Interviewer: The target is a DUF4252 domain-containing protein from Flavobacteriaceae, with this sequence: MKYNFLILLLIASLWSCKSGFNISQEENDVDYQIINAFISLRKIKALKKETFEPKSNDSIITQLISSNGLNLFHYNLTEDQQNINFEKIFSKNDIGQIKAEFERLRMRRLDKKRLSRDVKIVSTLDKKGETRMITMPIIVPNKNYVFVYSESISDGDLFCMKMENGKWMPFASFPLWTSD

The starting minibinder is: SDAAREIRRRVLREALGLTSPEEQKRFGLNVLRYAFNGAPGSKRDIYTPSIIVKLSPEQLERLRKAAEELEAAGGKARRFAFQLKMVIRANRLL

Co-folded model of the target and the binder:
């Protein structure tokens, strides 16, 4: 009887490992679906290979992620053109998770094979500001909303997309800083 | 537009003395932090970044004129105009 228990533990271990691999691939597929939608909506021609990782100055961005901050600073990208009330969309828990995900962002290397064929991958931000460095997507808990922060040499913004009818649609942008 | 970009360049470099992209990014983020924490209706004016205050009357007048031009230009130019108005407000309150 003790050997049957050990065999069950071994099977469970193998199943858990296999399951973890499949979940990681599915999450990676969702991330690149969102990134490719973002590329298309923002008409991005070039991406920096390394993704954005927040530094100490960027902690200000997480402070702006609140219902009040999102309401105050958004540019509505929907056809409705009325102000969006993010308090009606995101709970306090949702806001807390978005902040935590932003703070946990670490540099990743984008896989060119998973990106739109029309975008170039480059090593540096160009002086003309045509190249952007992006975050991995920040998926809100219900998965109908996603945030991507991106910056060029000359601007930085937070961008929100909403899933509608199987397609990521522009929802709001939050211009954060501009340089010359 | 090219006109709005030129106004932004003159304000950042010439009126504010911010000549590097890093300085300009830090300025923009601190203006937004002030706008969030020091905006009307906030009970806490507890954070006023030093980088956006201590402007001379001449600097403030240049910012005010630039904000008016950017508002008239419309579109995305209004985003920088808003930031300039927040800087002017921060200096008036100190």
């Amino acid at each position: 009887m003790k050997y049957n228990f050990l065999i069950l533990l071994l099977i469970a271990s193998l199943w858990s490992c296999k399951s973890g691999f499949n979940i990681s691939q599915e999450e990676n597929d969702v991330d690149y679906q969102i990134i490719n939608a973002f590329i298309s909506l923002r008409k991005i021609k070039a991406l920096k290979k390394e993704t954005f990782e927040p530094k100490s100055n960027d902690s200000i961005i997480t402070q702006l992620i609140s219902s009040n901050g999102l309401n105050l600073f958004h540019y509505n990208l929907t056809e409705d053109q009325q102000n969006i009330n993010f308090e009606k969309i995101f709970s306090k828990n949702d806001i807390g998770q978005i902040k935590a995900e932003f703070e946990r962002l670490r540099m990743r290397r984008l896989d060119k094979k998973r990106l739109s064929r029309d975008v170039k991958i480059v090593s540096t931000l160009d002086k003309k500001g045509e190249t952007r460095m992006i975050t991995m997507p920040i998926i809100v808990p219900n998965k109908n909303y996603v945030f991507v922060y991106s910056e060029s040499i000359s601007d930085g913004d937070l961008f929100c997309m909403k899933m509608e009818n199987g397609k990521w649609m522009p929802f709001a942008s939050f211009p954060l800083w501009t340089s010359d | 537009s090219d006109a709005a970009r030129e106004i932004r360049r003159r304000v950042l470099r010439e009126a504010l003395g911010l000549t590097s992209p890093e300085e300009q990014k830090r300025f923009g983020l601190n203006v937004l932090r002030y706008a969030f924490n020091g905006a009307p209706g906030s009970k806490r004016d507890i954070y006023t970044p030093s980088i956006i205050v201590k402007l001379s009357p001449e600097q403030l007048e240049r910012l005010r004129k630039a904000a008016e031009e950017l508002e008239a230009a419309g579109g995305k130019a209004r985003r920088f105009a808003f930031q300039l108005k927040m800087v002017i407000r921060a200096n008036r309150l100190l």

Designer: All the structures and binding effects we discuss are inferred by computation, not measured.

Interviewer: The binder's Leu29, in helix 2, rests against the target's Ile60 and Trp177. What does L29K do?

Designer: This mutant is predicted to bind worse, and has no reliable placement on the target. A charged side chain probably fits poorly between those hydrophobic residues.

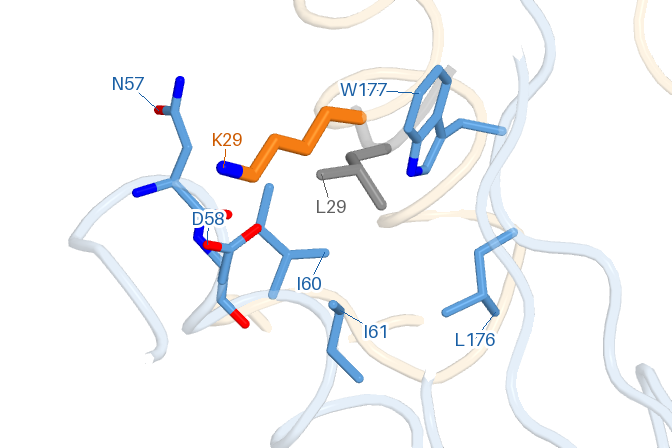
L29K overlaid on the starting pose near Ile60 and Trp177, with the old side chain gray, the new one orange and target residues blue. The close-ups each come from a single predicted structure, whose polar contacts are dashed; a bond that most other predictions lack is treated as absent in the text.

Interviewer: What about Q24E with A35D? Gln24 touches the target's Ser179 and hydrogen-bonds to its Asp180, while Ala35 meets its Phe73.

Designer: Predicted affinity is lower, and the binding geometry is uncertain. Glutamate may repel Asp180, and aspartate may be costly to bury against Phe73, but the effects can't be separated.

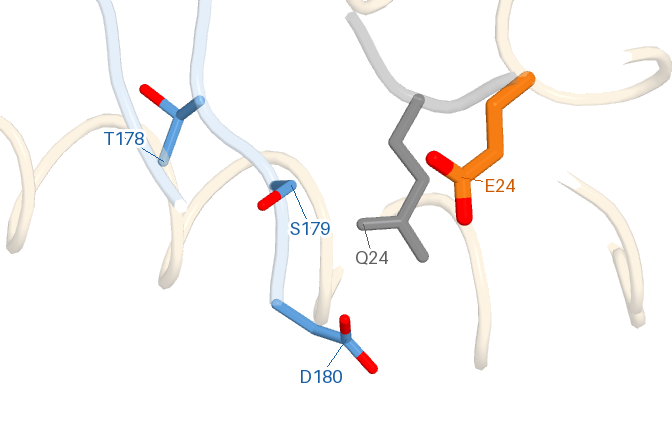
Q24E overlaid on the starting pose near target Ser179 and Asp180.

Interviewer: Lys25 forms salt bridges with target Asp58 and Glu151 and lies against Trp177. Phe36 contacts target Gly69 and Phe73. How do K25F and F36W fare together?

Designer: The mutant is expected to be a far weaker binder, with no convincing pose. Phenylalanine cannot form those salt bridges, and tryptophan may crowd its site. Either could be responsible.

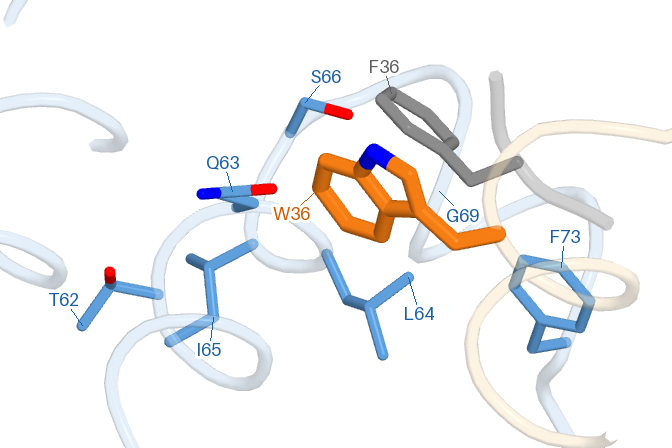
F36W overlaid on the starting pose near target Ser66, Gly69 and Phe73.

Interviewer: In helix 1, Leu12 touches the target's Ser179. What happens with L12Y?

Designer: It is predicted to bind better and becomes the current lead. Tyr12 lies along target Thr178, Ser179 and Asp180, and hydrogen-bonds to Thr178's backbone. A ring tipped with a hydroxyl seems to suit this polar stretch better than leucine.

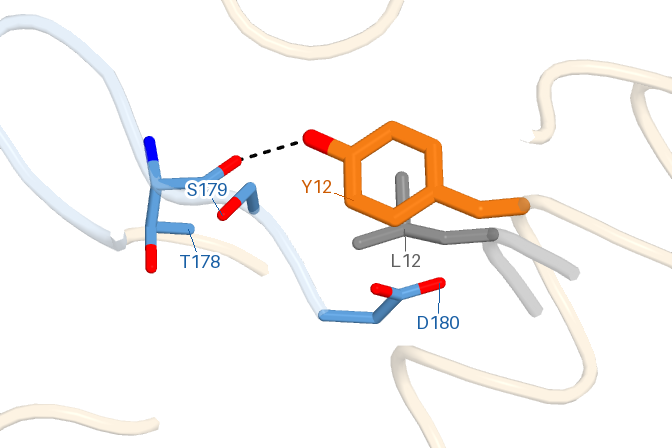
L12Y beside target Thr178, Ser179 and Asp180.

Interviewer: Arg9 leans on target Asp180, and Arg13 forms a salt bridge with it. What about R9M plus R13K?

Designer: The pair is predicted to be harmful. Lys13 keeps the bridge, Met9 touches target Ser179 and Asp180, and binder Arg5 gains a bridge to Asp180. However, binder Gln24 loses its hydrogen bond to that side chain, which may contribute.

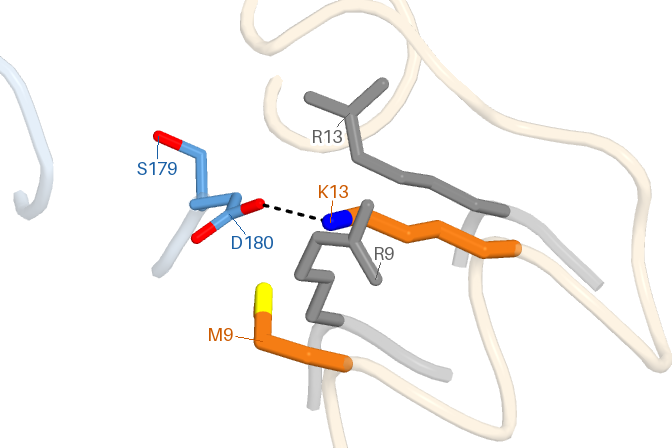
R9M and R13K beside target Ser179 and Asp180.

Interviewer: In the current lead, Phe36 sits against target Ser66, Asn68, Gly69 and Phe73. What does F36Q do?

Designer: Predicted affinity is much higher, so F36Q joins L12Y in the current lead. Gln36 hydrogen-bonds to target Ser66 and the backbones of Gln63 and Gly69, while its own backbone bonds to Asn68. It also touches target Leu64 and Phe73. The amide likely satisfies polar groups that the ring could only cover. Elsewhere, binder Leu29 reaches target Leu176, and binder Arg79 bonds to the backbone of target Pro175.

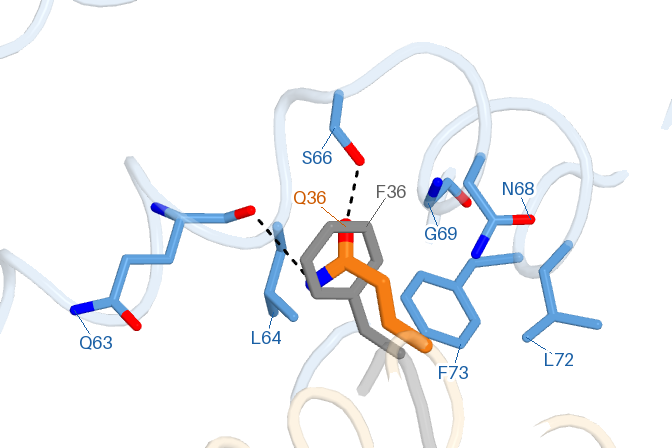
F36Q among target Gln63, Ser66, Asn68 and Gly69.

Interviewer: Arg78, in helix 4, only grazes the target's Tyr75. And R78L?

Designer: It is predicted to be harmless but no help, so it isn't kept. Leucine also just brushes Tyr75, suggesting a peripheral position.

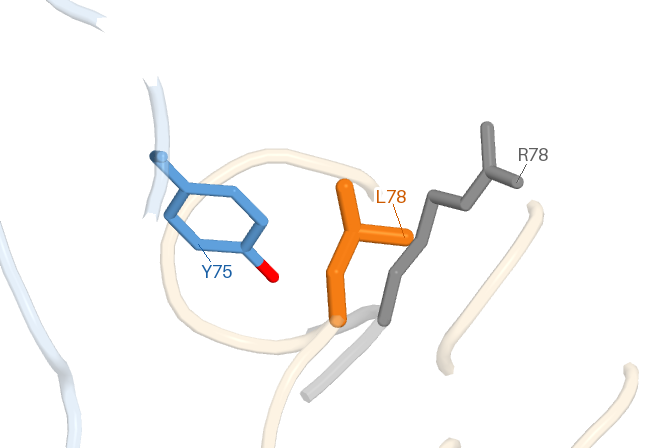
R78L beside target Tyr75.

Interviewer: Back to Lys25, between target Asp58, Glu151 and Trp177. How does K25E fare?

Designer: It is predicted to bind far worse, and no dependable pose emerges. Reversing the charge probably turns attraction to those carboxylates into repulsion.

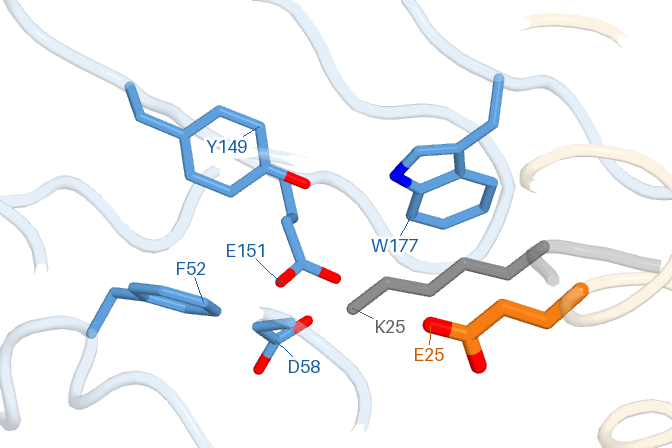
K25E overlaid on the earlier pose near target Asp58, Glu151 and Trp177.

Interviewer: What about R9N, where the arginine rests on target Asp180?

Designer: Predicted affinity is lower than the current lead's. Asn9 hydrogen-bonds to Asp180, but binder Arg79 loses its bond to target Pro175. Removing positive charge near the target's acidic end may matter, which would also fit the mutant containing R9M.

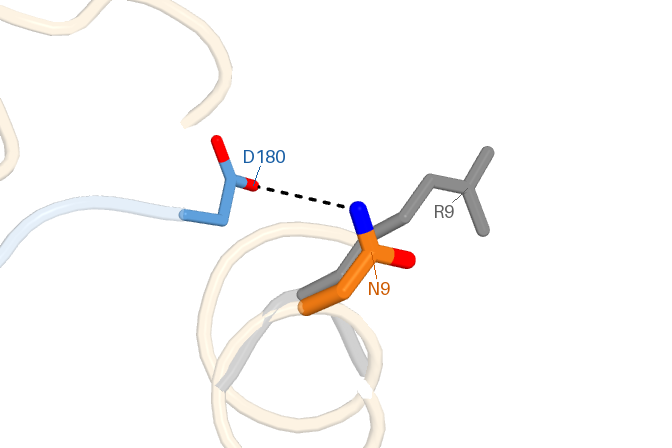
R9N beside target Asp180.

Interviewer: Lys25 still bridges to target Asp58 and Glu151, and Leu29 nestles among target Ile60, Ile61, Leu176 and Trp177. What do K25I and L29P do together?

Designer: They are predicted to be very harmful, leaving the binder's placement unresolved. Isoleucine removes the charge and proline may distort helix 2, though neither can be singled out.

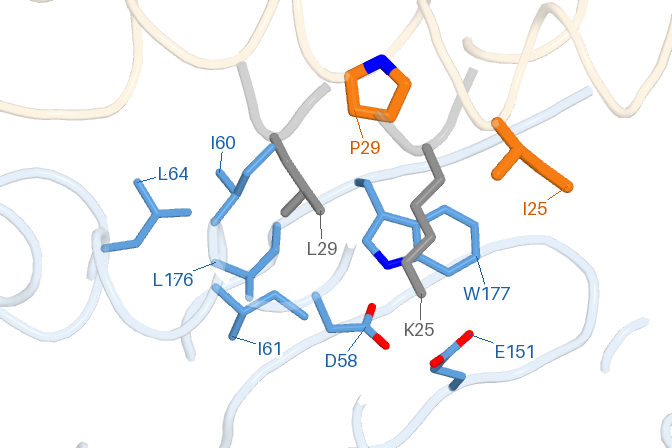
K25I and L29P overlaid on the earlier pose near target Asp58, Ile60, Glu151 and Trp177.

Interviewer: Ala35 now makes only glancing contact with target Leu72 and Phe73. Does A35S matter?

Designer: That mutant is expected to be a weaker binder. Serine's contact is just as light. Binder Arg33 gains contact with target Gln63, while binder Arg79 loses its bond to target Pro175. As with aspartate earlier, a polar group may be unwelcome beside these hydrophobic residues.

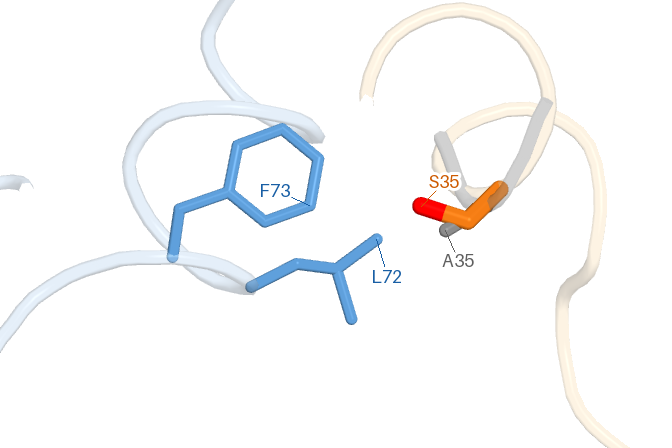
A35S beside target Leu72 and Phe73.

Interviewer: Arg13 has its salt bridge to target Asp180. What happens with R13M?

Designer: Predicted affinity is far lower, with no trustworthy pose. Methionine is long but neutral, so the lost charge is the likely cause.

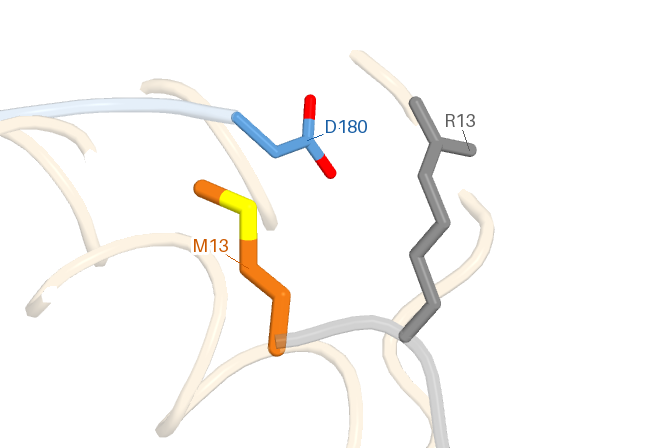
R13M overlaid on the earlier pose near target Asp180.

Interviewer: Leu32 contacts target Leu64, Phe73 and Leu176. Arg79 hydrogen-bonds to the backbones of target Phe73 and Pro175. What about L32M with R79F?

Designer: Together they are predicted to be helpful, and both enter the current lead. Met32 touches target Leu64 and Leu72. Phe79 settles against target Phe73 and the stretch from Pro175 to Thr178, and its backbone bonds to Tyr75. Binder Arg8 gains a hydrogen bond to target Thr178, while binder Gln36 and Gln83 lose theirs to target Asn68 and Leu176, respectively. The ring's broad packing may outweigh the losses, but the credit belongs to the pair.

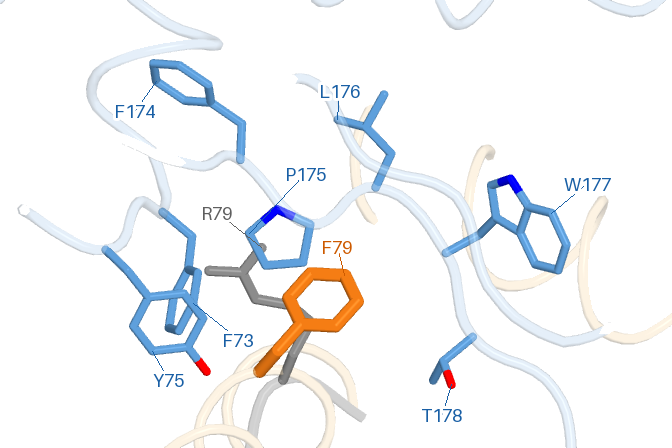
R79F among target Phe73, Tyr75, Pro175, Leu176 and Trp177.

Interviewer: How does K25D fare, replacing the lysine that pairs with target Asp58 and Glu151?

Designer: It is expected to be a much weaker binder and cannot be placed with confidence. Like glutamate, aspartate presumably repels that acidic patch.

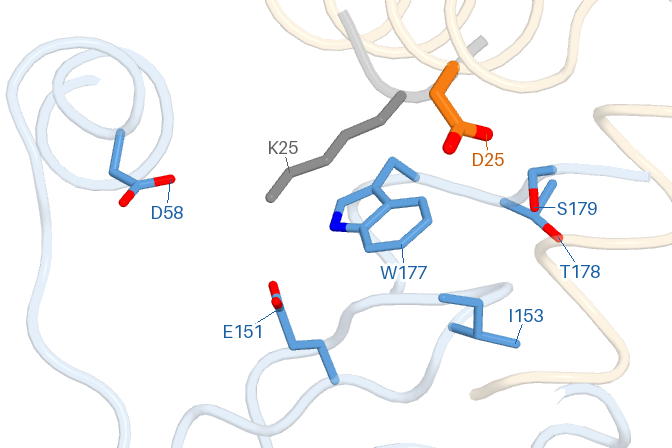
K25D overlaid on the earlier pose near target Asp58, Glu151 and Trp177.

Interviewer: And R13A, at the arginine paired with target Asp180?

Designer: It is predicted to bind far worse, without a settled pose. Short alanine and long methionine fare alike, which points to the missing salt bridge more than to size.

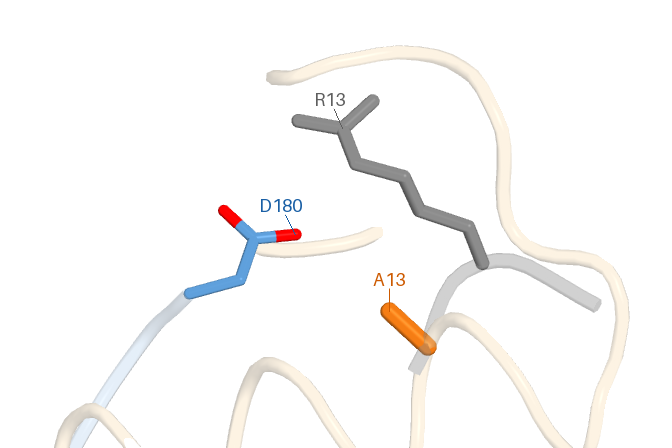
R13A overlaid on the earlier pose near target Asp180.

Interviewer: Arg8 lies against target Thr178, hydrogen-bonding to it and to the backbone of Ser179. What does R8F do?

Designer: This mutation is predicted to be very harmful, and its new contacts are uncertain. The likely reason is that phenylalanine's ring cannot replace those hydrogen bonds.

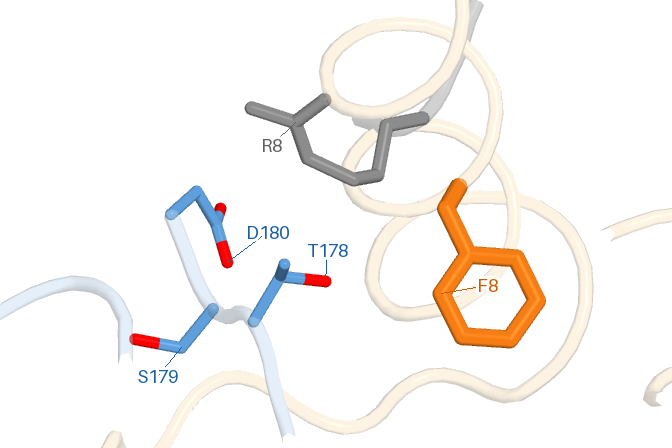
R8F near target Thr178, Ser179 and Asp180.

Interviewer: Arg78 skims target Phe73 and Tyr75, and Phe80 rests on target Thr178. What about R78G with F80L?

Designer: Predicted affinity is lower. Neither new residue keeps a consistent contact with the target. Binder Arg8 loses its hold on Thr178 and binder Lys76 its backbone bond to Tyr75, despite new contacts from binder Tyr12, Gln24 and Gln36. Glycine may loosen helix 4, or leucine may fill less space than the ring.

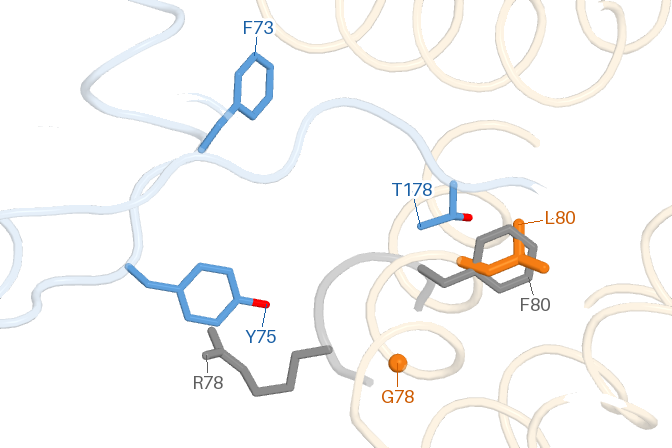
R78G and F80L near target Phe73, Tyr75 and Thr178.

Interviewer: Which design comes out best overall?

Designer: The one carrying L12Y, L32M, F36Q and R79F, which is predicted to bind far better than the start, with a confidently modelled interface. Its sequence is: SDAAREIRRRVYREALGLTSPEEQKRFGLNVMRYAQNGAPGSKRDIYTPSIIVKLSPEQLERLRKAAEELEAAGGKARFFAFQLKMVIRANRLL

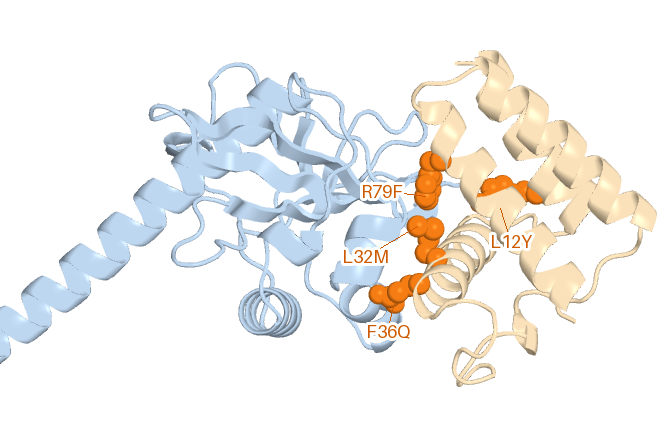
The final complex, with the target pale blue, the binder pale orange and side chains that differ from the start as orange spheres.

Interviewer: So what does this target want from a binder?

Designer: The predictions favor positive charge facing its acidic sites: binder Lys25 at target Asp58 and Glu151, and binder Arg13, supported by Arg9, at target Asp180. They also favor hydrogen-bonding side chains, with binder Arg8 and Tyr12 along target Thr178 and Ser179, and binder Gln36 beside target Ser66 and the nearby backbone.

Between those polar anchors, they favor nonpolar packing: binder Leu29 against target Ile60 and Trp177, and binder Ala35 by target Leu72. Binder Met32 and Phe79, supported only as a pair, cover target Leu64, Phe73 and the strand around Leu176.

The changes to avoid, by these predictions, are an acid at binder position 25, a neutral residue at 13 or 9, phenylalanine at 8, and added charge or polarity at 29 or 35. Proline or glycine within the helices also looks risky, though each appears only alongside another mutation.